# Nanobody designs against an IrrE N-terminal-like domain protein

The target was an IrrE N-terminal-like domain-containing protein from Magnetococcales, possibly a single domain of it. Its site combined helices and loops bearing aromatic, polar and charged side chains.

Target sequence: MVQPAQISKQKIEELAEQFAQVVGYQPGGDLREIIENKLGGELKYADASEWFNTEDGSIKVRARKDFTITLANFTGPLRNRFTIAHELGHYVIHSRMGEVPIEAPRKGRSVAERQADAFAAAFLMPKEQFLTFFDSMGENPDLELIAGHFRVSKSAANYRAQEFGHTID

Starting nanobody (VHH) sequence: QVQLQESGGGLVQSGGSLRLSCAASRNVSISLAAGWYRQAPGNQRELVASIIRDGSTNYVDSVKGRFTISRDIAENTVYLQMNSLNPEDTAVYYCKGAQEGIHSLLSYWGKGTQVTVSS

A model of the two together, with the target as the first chain:
């Protein structure tokens, strides 16, 4: 079990946005390029048989620039983008960029898992960019357009809006 | 709170058939991926059969040609038809399902149903 970081959700989100700037991530950007070329990690896809037979963690960090993110091959590309950002949160926050080896299994709703979700949401959907795009649609925000702009699922985009106090019909 | 519920297990003579059902509750879906596992006493739980969103199936070699996994998306239920049963098929059978959550892949296990095949 990965240990939670001793920092607030607000600080996690600030770190995620700062990290996005450092690696050059923009909404909708290429996550494989960031993981493999900027950070030296590996993206791996487990087929359905492999996934059903193993319950290994979704990230294994061995050292700085030495980590593997494992994705299921039967999930959609938008959910995979959120999963990659979630595991990046573990790399940045819980392994401190590989200083602390970790293996993060996908189990339960621990504090560390919620921290990785907060990192992922802010990395993919930075607060000011999200609110600016949201506000540009006036009184009739379009969830499909928001999700498309950030290349996240509609449910993830809707949840992000709710975090900022907005309801989308 | 039961999210997956197996049924259809029981005692059957060698050569017989059973059909296992795994009903998913309203808030759980089996449309992304589902599978059947079994665990005999003293053994590790092993995958028996799986089915994913595109309908692709996979089976362990020992059950190929005898077992068939299927599902009914409308009834939110996955099945395992077991034919030509032999005593080595005796085990507790577990259903596992996976679905997309808001931020993560969620997986669920059933509580299991006993299958006993007499010689």
């Amino acid at each position: 079990m990965v240990q939670p970081a001793q920092i607030s959700k607000q600080k996690i989100e600030e770190l995620a946005e700062q990290f996005a700037q450092v690696v050059g991530y923009q909404p909708g950007g290429d996550l494989r390029e960031i993981i493999e070329n900027k950070l030296g990690g590996e993206l791996k896809y487990a087929d359905a048989s492999e996934w059903f037979n193993t319950e290994d963690g979704s990230i294994k960090v061995r050292a700085r620039k030495d980590f593997t993110i494992t994705l299921a091959n039967f999930t959609g590309p938008l959910r995979n983008r959120f999963t990659i950002a979630h595991e990046l949160g573990h790399y940045v926050i819980h392994s401190r960029m590989g200083e602390v080896p970790i293996e993060a299994p996908r189990k339960g709703r621990s504090v560390a898992e919620r921290q990785a979700d907060a990192f992922a949401a802010a990395f993919l959907m930075p607060k000011e960019q999200f609110l600016t795009f949201f506000d540009s649609m006036g009184e009739n925000p379009d969830l499909e357009l928001i999700a498309g702009h950030f290349r996240v699922s509609k449910s993830a985009a809707n949840y992000r809006a709710q975090e900022f106090g907005h309801t989308i019909d | 709170q039961v999210q997956l519920q197996e049924s259809g297990g029981g005692l059957v003579q060698s050569g017989g058939s059973l059909r296992l059902s795994c009903a998913a509750s309203r808030n759980v879906s089996i449309s992304l991926a589902a599978g059947w596992y079994r665990q005999a006493p003293g053994n590790q739980r092993e995958l028996v059969a799986s089915i994913i969103r595109d309908g692709s199936t996979n089976y362990v070699d020992s059950v190929k040609g005898r077992f068939t996994i299927s599902r009914d998306i409308a009834e939110n239920t996955v099945y395992l038809q077991m034919n030509s049963l032999n005593p080595e098929d005796t085990a507790v059978y577990y259903c596992k399902g996976a679905q997309e959550g808001i931020h993560s892949l969620l997986s669920y296990w059933g509580k299991g149903t006993q299958v006993t095949v007499s010689s």

Residues are numbered sequentially along each chain, without an antibody numbering scheme. All structures and outcomes reflect a computed view of the interface, and none was measured in a laboratory. Each design was compared with its parent, the best design up to that point, and its changes were carried forward only if it ranked higher.

## The aromatic patch and the Tyr159 surface

L32F+L105I ranked level with the starting nanobody. In CDR1, Phe32 kept the leucine's contact with target Phe74 and added Thr75. In CDR3, Ile105 held target Trp51 but lost Phe74 and Thr75, and binder Ala33 also lost Phe74. The gain and losses may have offset each other.

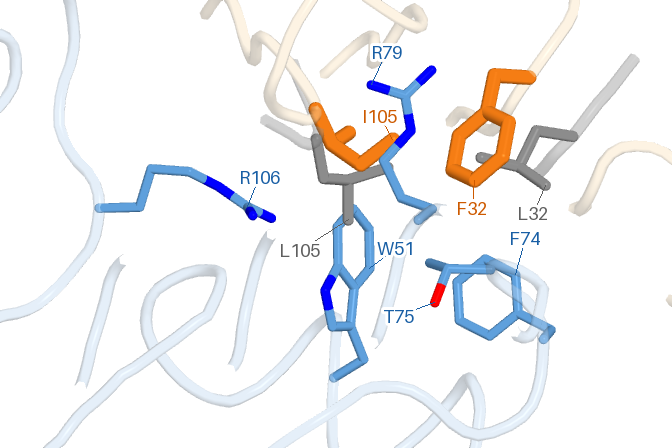
L32F+L105I is shown near target Trp51, Phe74 and Thr75, with old side chains in gray, new ones in orange and target residues in blue. These views use one predicted model apiece and draw its polar contacts as dashes; the text goes by what most predictions agree on, which may be fewer bonds.

R53Q+K96Y scored below the parent. Arg53 in CDR2 had hydrogen-bonded to the backbone of target Phe74, and Lys96 in CDR3 had rested against target Phe52. The variant could not be placed reliably, so neither change could be singled out.

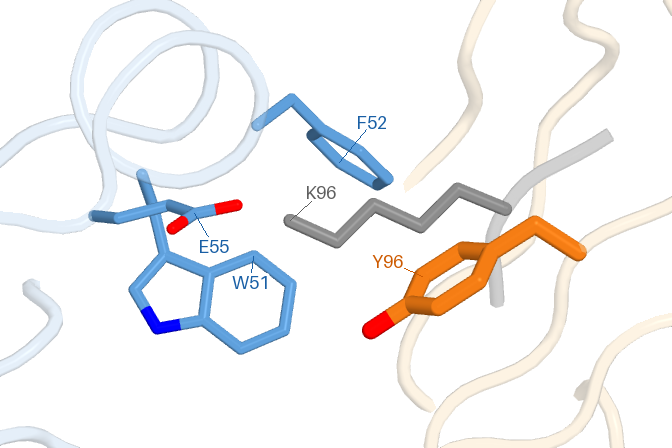
K96Y is shown with target Trp51, Phe52 and Glu55.

With A34G+H103Q, predicted binding was reduced. Ala34 in CDR1 had only grazed target Phe52, whereas His103 in CDR3 had packed against target Phe82, Asp117 and Tyr159. No dependable pose emerged. Losing the histidine ring may have cost packing, although glycine could also have loosened CDR1.

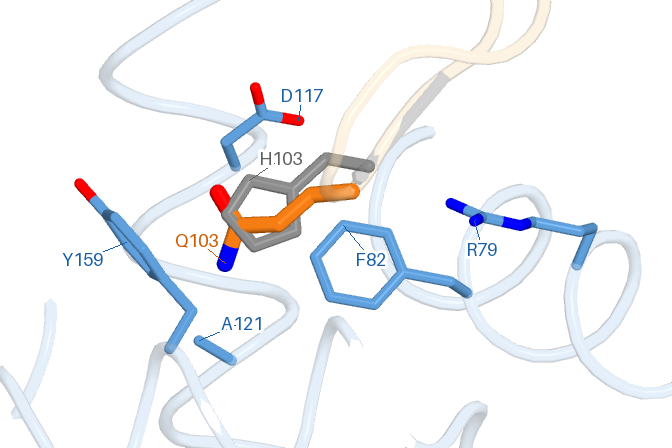
H103Q is shown among target Phe82, Asp117 and Tyr159.

R53L+A98V left predicted binding essentially unchanged. Leu53 made no stable contact in place of the arginine's hydrogen bond, and binder Ile52 lost target Ala48. In CDR3, Val98 lay against target Phe52, where alanine had met Trp51. A benefit from one change could have masked a cost from the other.

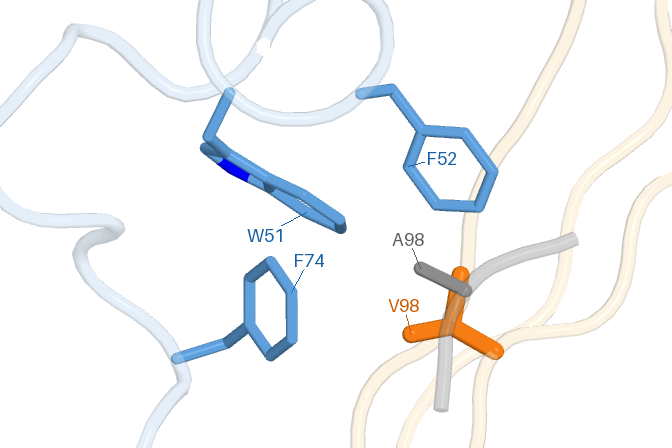
A98V is shown beside target Trp51, Phe52 and Phe74.

I102E alone ranked lower. Ile102 in CDR3 had packed against target Ser155 and Tyr159, and the glutamate variant had no well-defined placement. This helical surface probably suited a nonpolar side chain better than a carboxylate, which is costly to remove from water.

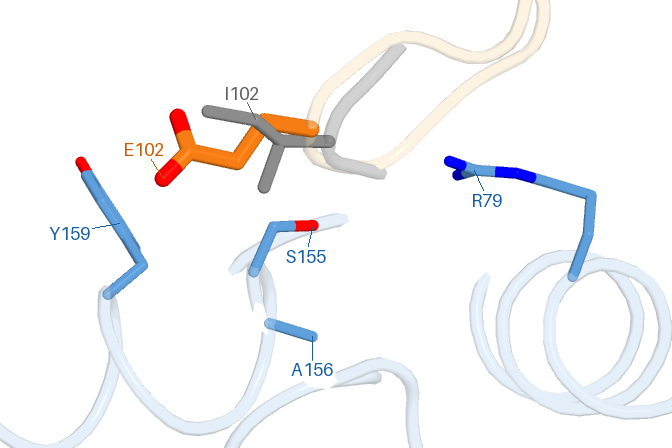
I102E is shown with target Arg79, Ser155 and Tyr159.

L32F+G35L+S50D+A98P scored far below the parent. All four positions had faced target aromatics: Leu32 met Phe74, Ala98 met Trp51, and Ser50 met Phe52, which Gly35 also brushed. The new pose was uncertain. Crowding by leucine, burial of aspartate and backbone restriction by proline were all plausible causes.

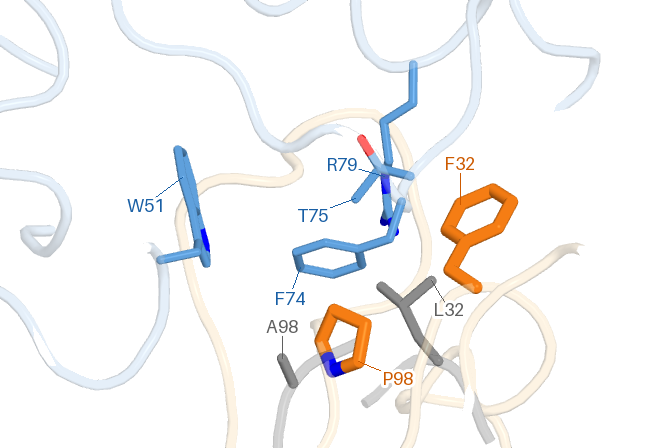
L32F and A98P are shown near target Trp51, Phe74 and Thr75.

H103F ranked about the same as the parent. Phenylalanine retained the histidine's contacts with target Phe82, Asp117 and Tyr159 and also reached Ala121. Either flat ring appeared to fit, with no evident benefit from the added contact.

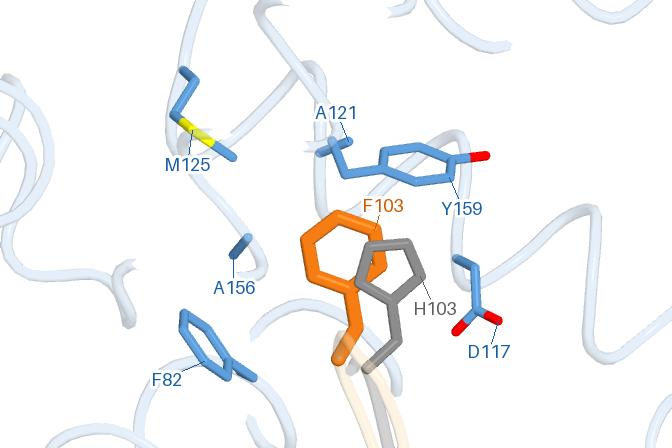
H103F is shown among target Phe82, Asp117, Ala121 and Tyr159.

## Around target Trp51, Phe52 and Arg79

S50T+S107T ranked higher and became the parent. Thr50 in CDR2 stayed against target Phe52, while Thr107 in CDR3 reached target Trp51 from a position that had lacked a stable contact. Binder framework residue Leu47 also gained target Ser49. Each threonine added a methyl group while keeping a hydroxyl, perhaps filling space beside the rings, but their contributions were not separated.

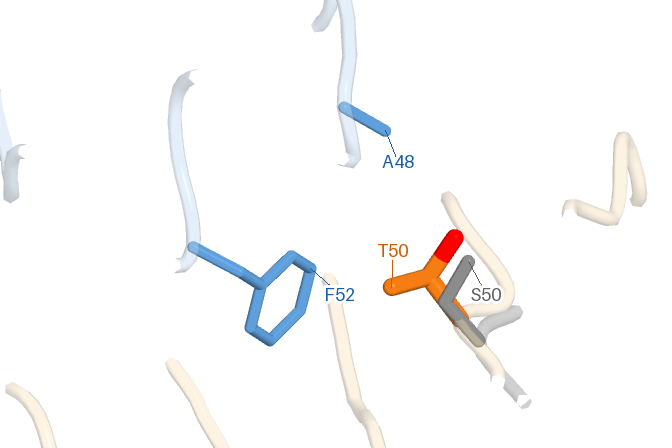
S50T is shown beside target Ala48 and Phe52.

Predicted binding improved with A98V, which was carried forward. Alanine had contacted only target Trp51, whereas valine spanned Trp51 and Phe52, suggesting a better hydrophobic fit. Its earlier neutral showing may have reflected the accompanying R53L or the absence of the two threonines.

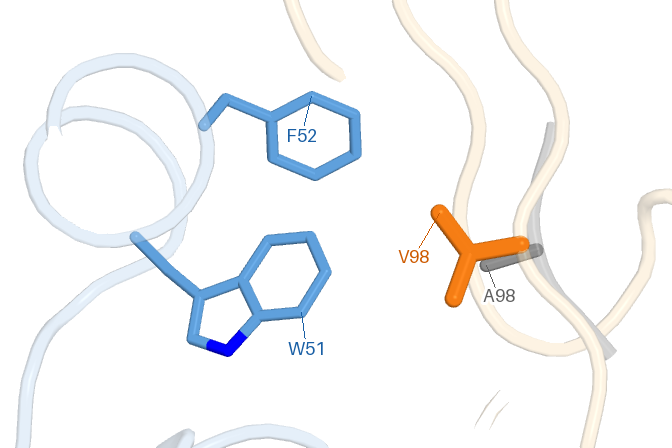
A98V is shown with target Trp51 and Phe52.

N58S+E100D scored above the parent and replaced it. In CDR2, Asn58 had grazed target Ala48 and Ser49, and serine grazed only Ser49. In CDR3, Asp100 preserved the glutamate's salt bridge to target Arg79 but not its packing there, and the backbone of binder Ile102 lost a hydrogen bond to that arginine. The shorter acid may have held the charge pair more favorably, but the contacts alone did not explain the gain.

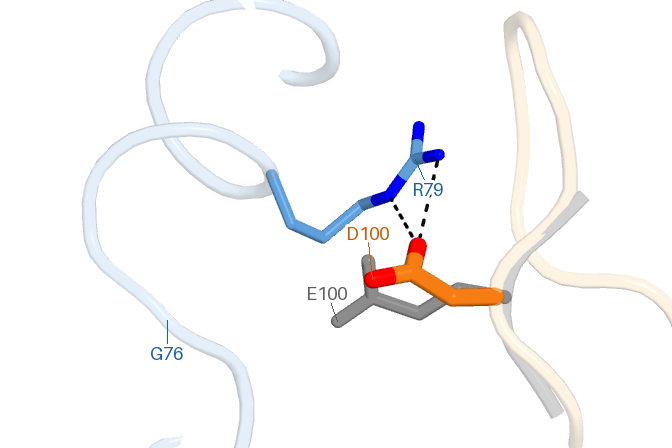
E100D is shown near target Gly76 and Arg79.

S31L+A33G+I52T+Q99S ranked higher, and all four changes were kept. Gly33 only skimmed target Phe52 and Phe74, where alanine had packed, and Thr52 preserved the isoleucine's contact with Phe74. Binder positions 31 and 99 had no persistent contact before or after. Elsewhere, binder Thr50 gained target Ala48, and Val98 gained target Phe74 as Leu32 lost it. Smaller residues at 33 and 52 may have let the surfaces settle together, although no change was tested alone.

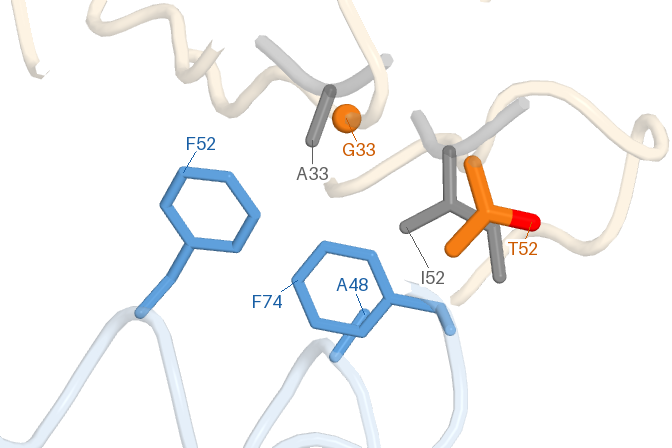
A33G and I52T are shown with target Ala48, Phe52 and Phe74.

## The CDR1 and CDR3 contacts

K96R+L105I reduced predicted binding. Arg96 still lay against target Phe52, without the lysine's close approach to the like-charged target Lys107. Ile105 kept target Trp51 and Arg79 but lost Thr75, and binder Val98 lost target Phe74. Both designs containing Ile105 lost its Thr75 contact, suggesting that branching near the backbone fitted less well, though the earlier one had ranked level and arginine may have contributed here.

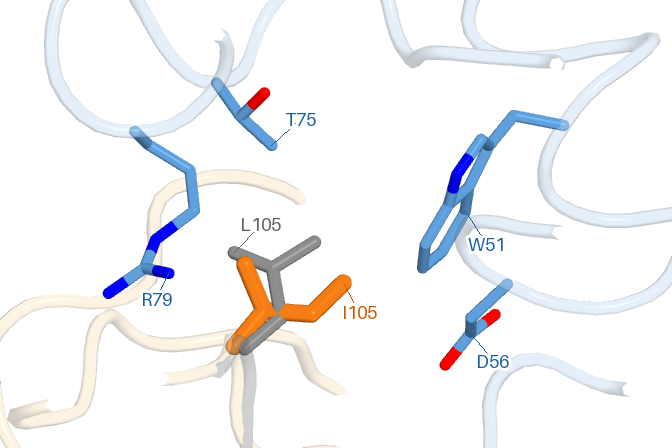
L105I is shown among target Trp51, Thr75 and Arg79.

A34V made no appreciable difference to the ranking. Like alanine, valine made only marginal contact with target Phe52, although binder Leu32 regained target Phe74. Position 34 seemed to tolerate a little extra bulk without profiting from it.

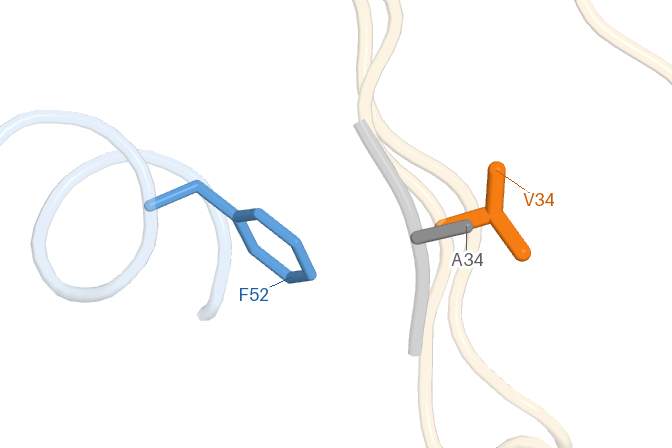
A34V is shown beside target Phe52.

L32N+T52V+I102S+L105Y ranked far lower. Binder Asn32 and Val52 maintained the contacts with target Thr75 and Phe74, respectively, but the pose shifted. Ser102 kept target Ser155 and lost Tyr159, while Tyr105 met target Arg109 instead of Trp51, Thr75 and Arg79. Binder Asp100 exchanged its salt bridge for a hydrogen bond to target Ser155, and Thr50 and Val98 lost target Ala48 and Phe74. A small polar residue at 102 and a bulky ring at 105 may together have displaced CDR3.

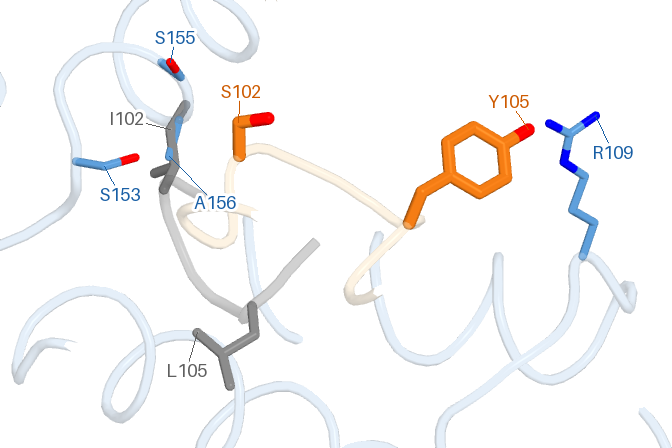
L105Y and I102S are shown near target Arg109, Ser153 and Ser155, with the old binder laid onto the new pose.

L32I+G33A+H103F+T107S scored below the parent. Ile32 contacted target Phe74 instead of Thr75, and Ala33 restored packing against target Phe52 and Phe74, while binder Val98 lost Phe74. Phe103 reproduced the histidine's contacts. Ser107 lacked the threonine's hydrogen bond to target Lys107 and only brushed Trp51. Because H103F alone had been neutral, the other changes were the likelier causes.

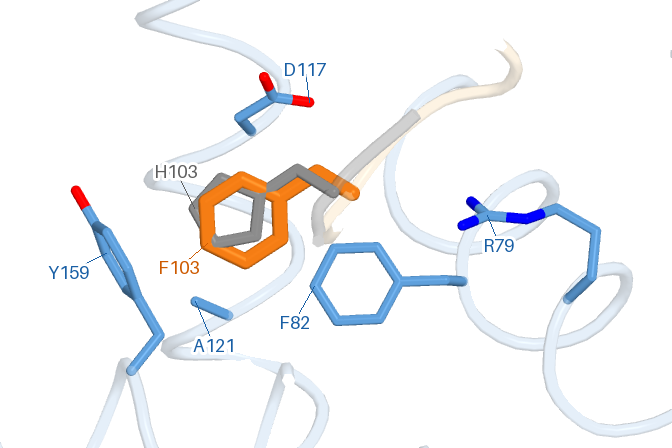
H103F is shown with target Arg79, Phe82, Asp117 and Tyr159.

## The whole interface

The best design carried S31L+A33G+S50T+I52T+N58S+A98V+Q99S+E100D+S107T. It ranked far above the starting nanobody, and its interface was predicted with confidence.

Final sequence: QVQLQESGGGLVQSGGSLRLSCAASRNVSILLGAGWYRQAPGNQRELVATITRDGSTSYVDSVKGRFTISRDIAENTVYLQMNSLNPEDTAVYYCKGVSDGIHSLLTYWGKGTQVTVSS

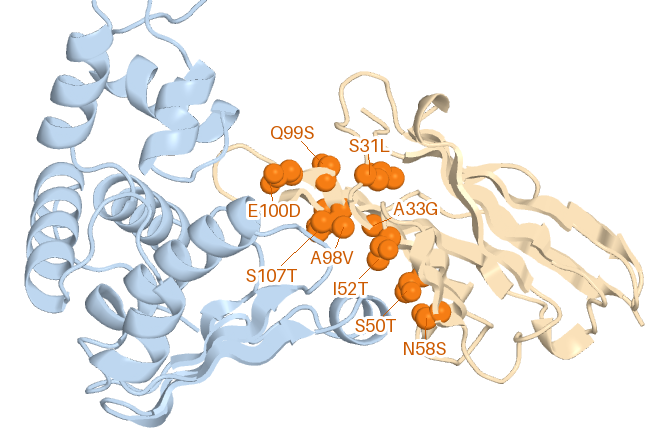
The final complex is shown with the target in pale blue, the binder in pale orange and side chains that differ from the start as orange spheres.

The predictions favored covering target Trp51, Phe52 and Phe74 with mostly compact side chains: threonine at binder positions 50 and 52, valine at 98 and leucine at 105, with glycine at 33 alongside. Binder Tyr37, Leu47 and Lys96 completed the packing around Phe52, with Tyr37 also hydrogen-bonding to its backbone. Among the retained changes, only A98V was shown to help on its own.

Along CDR3, they favored an acid at 100 to pair with target Arg79, a nonpolar residue at 102 and a flat ring at 103 against target Tyr159, and threonine at 107 near target Lys107. They disfavored a negative charge at 102. Less certainly, because these changes came in combinations, they also argued against bulky replacements at 35, 96 or 105, aspartate at 50, proline at 98, serine at 102 and loss of the ring at 103.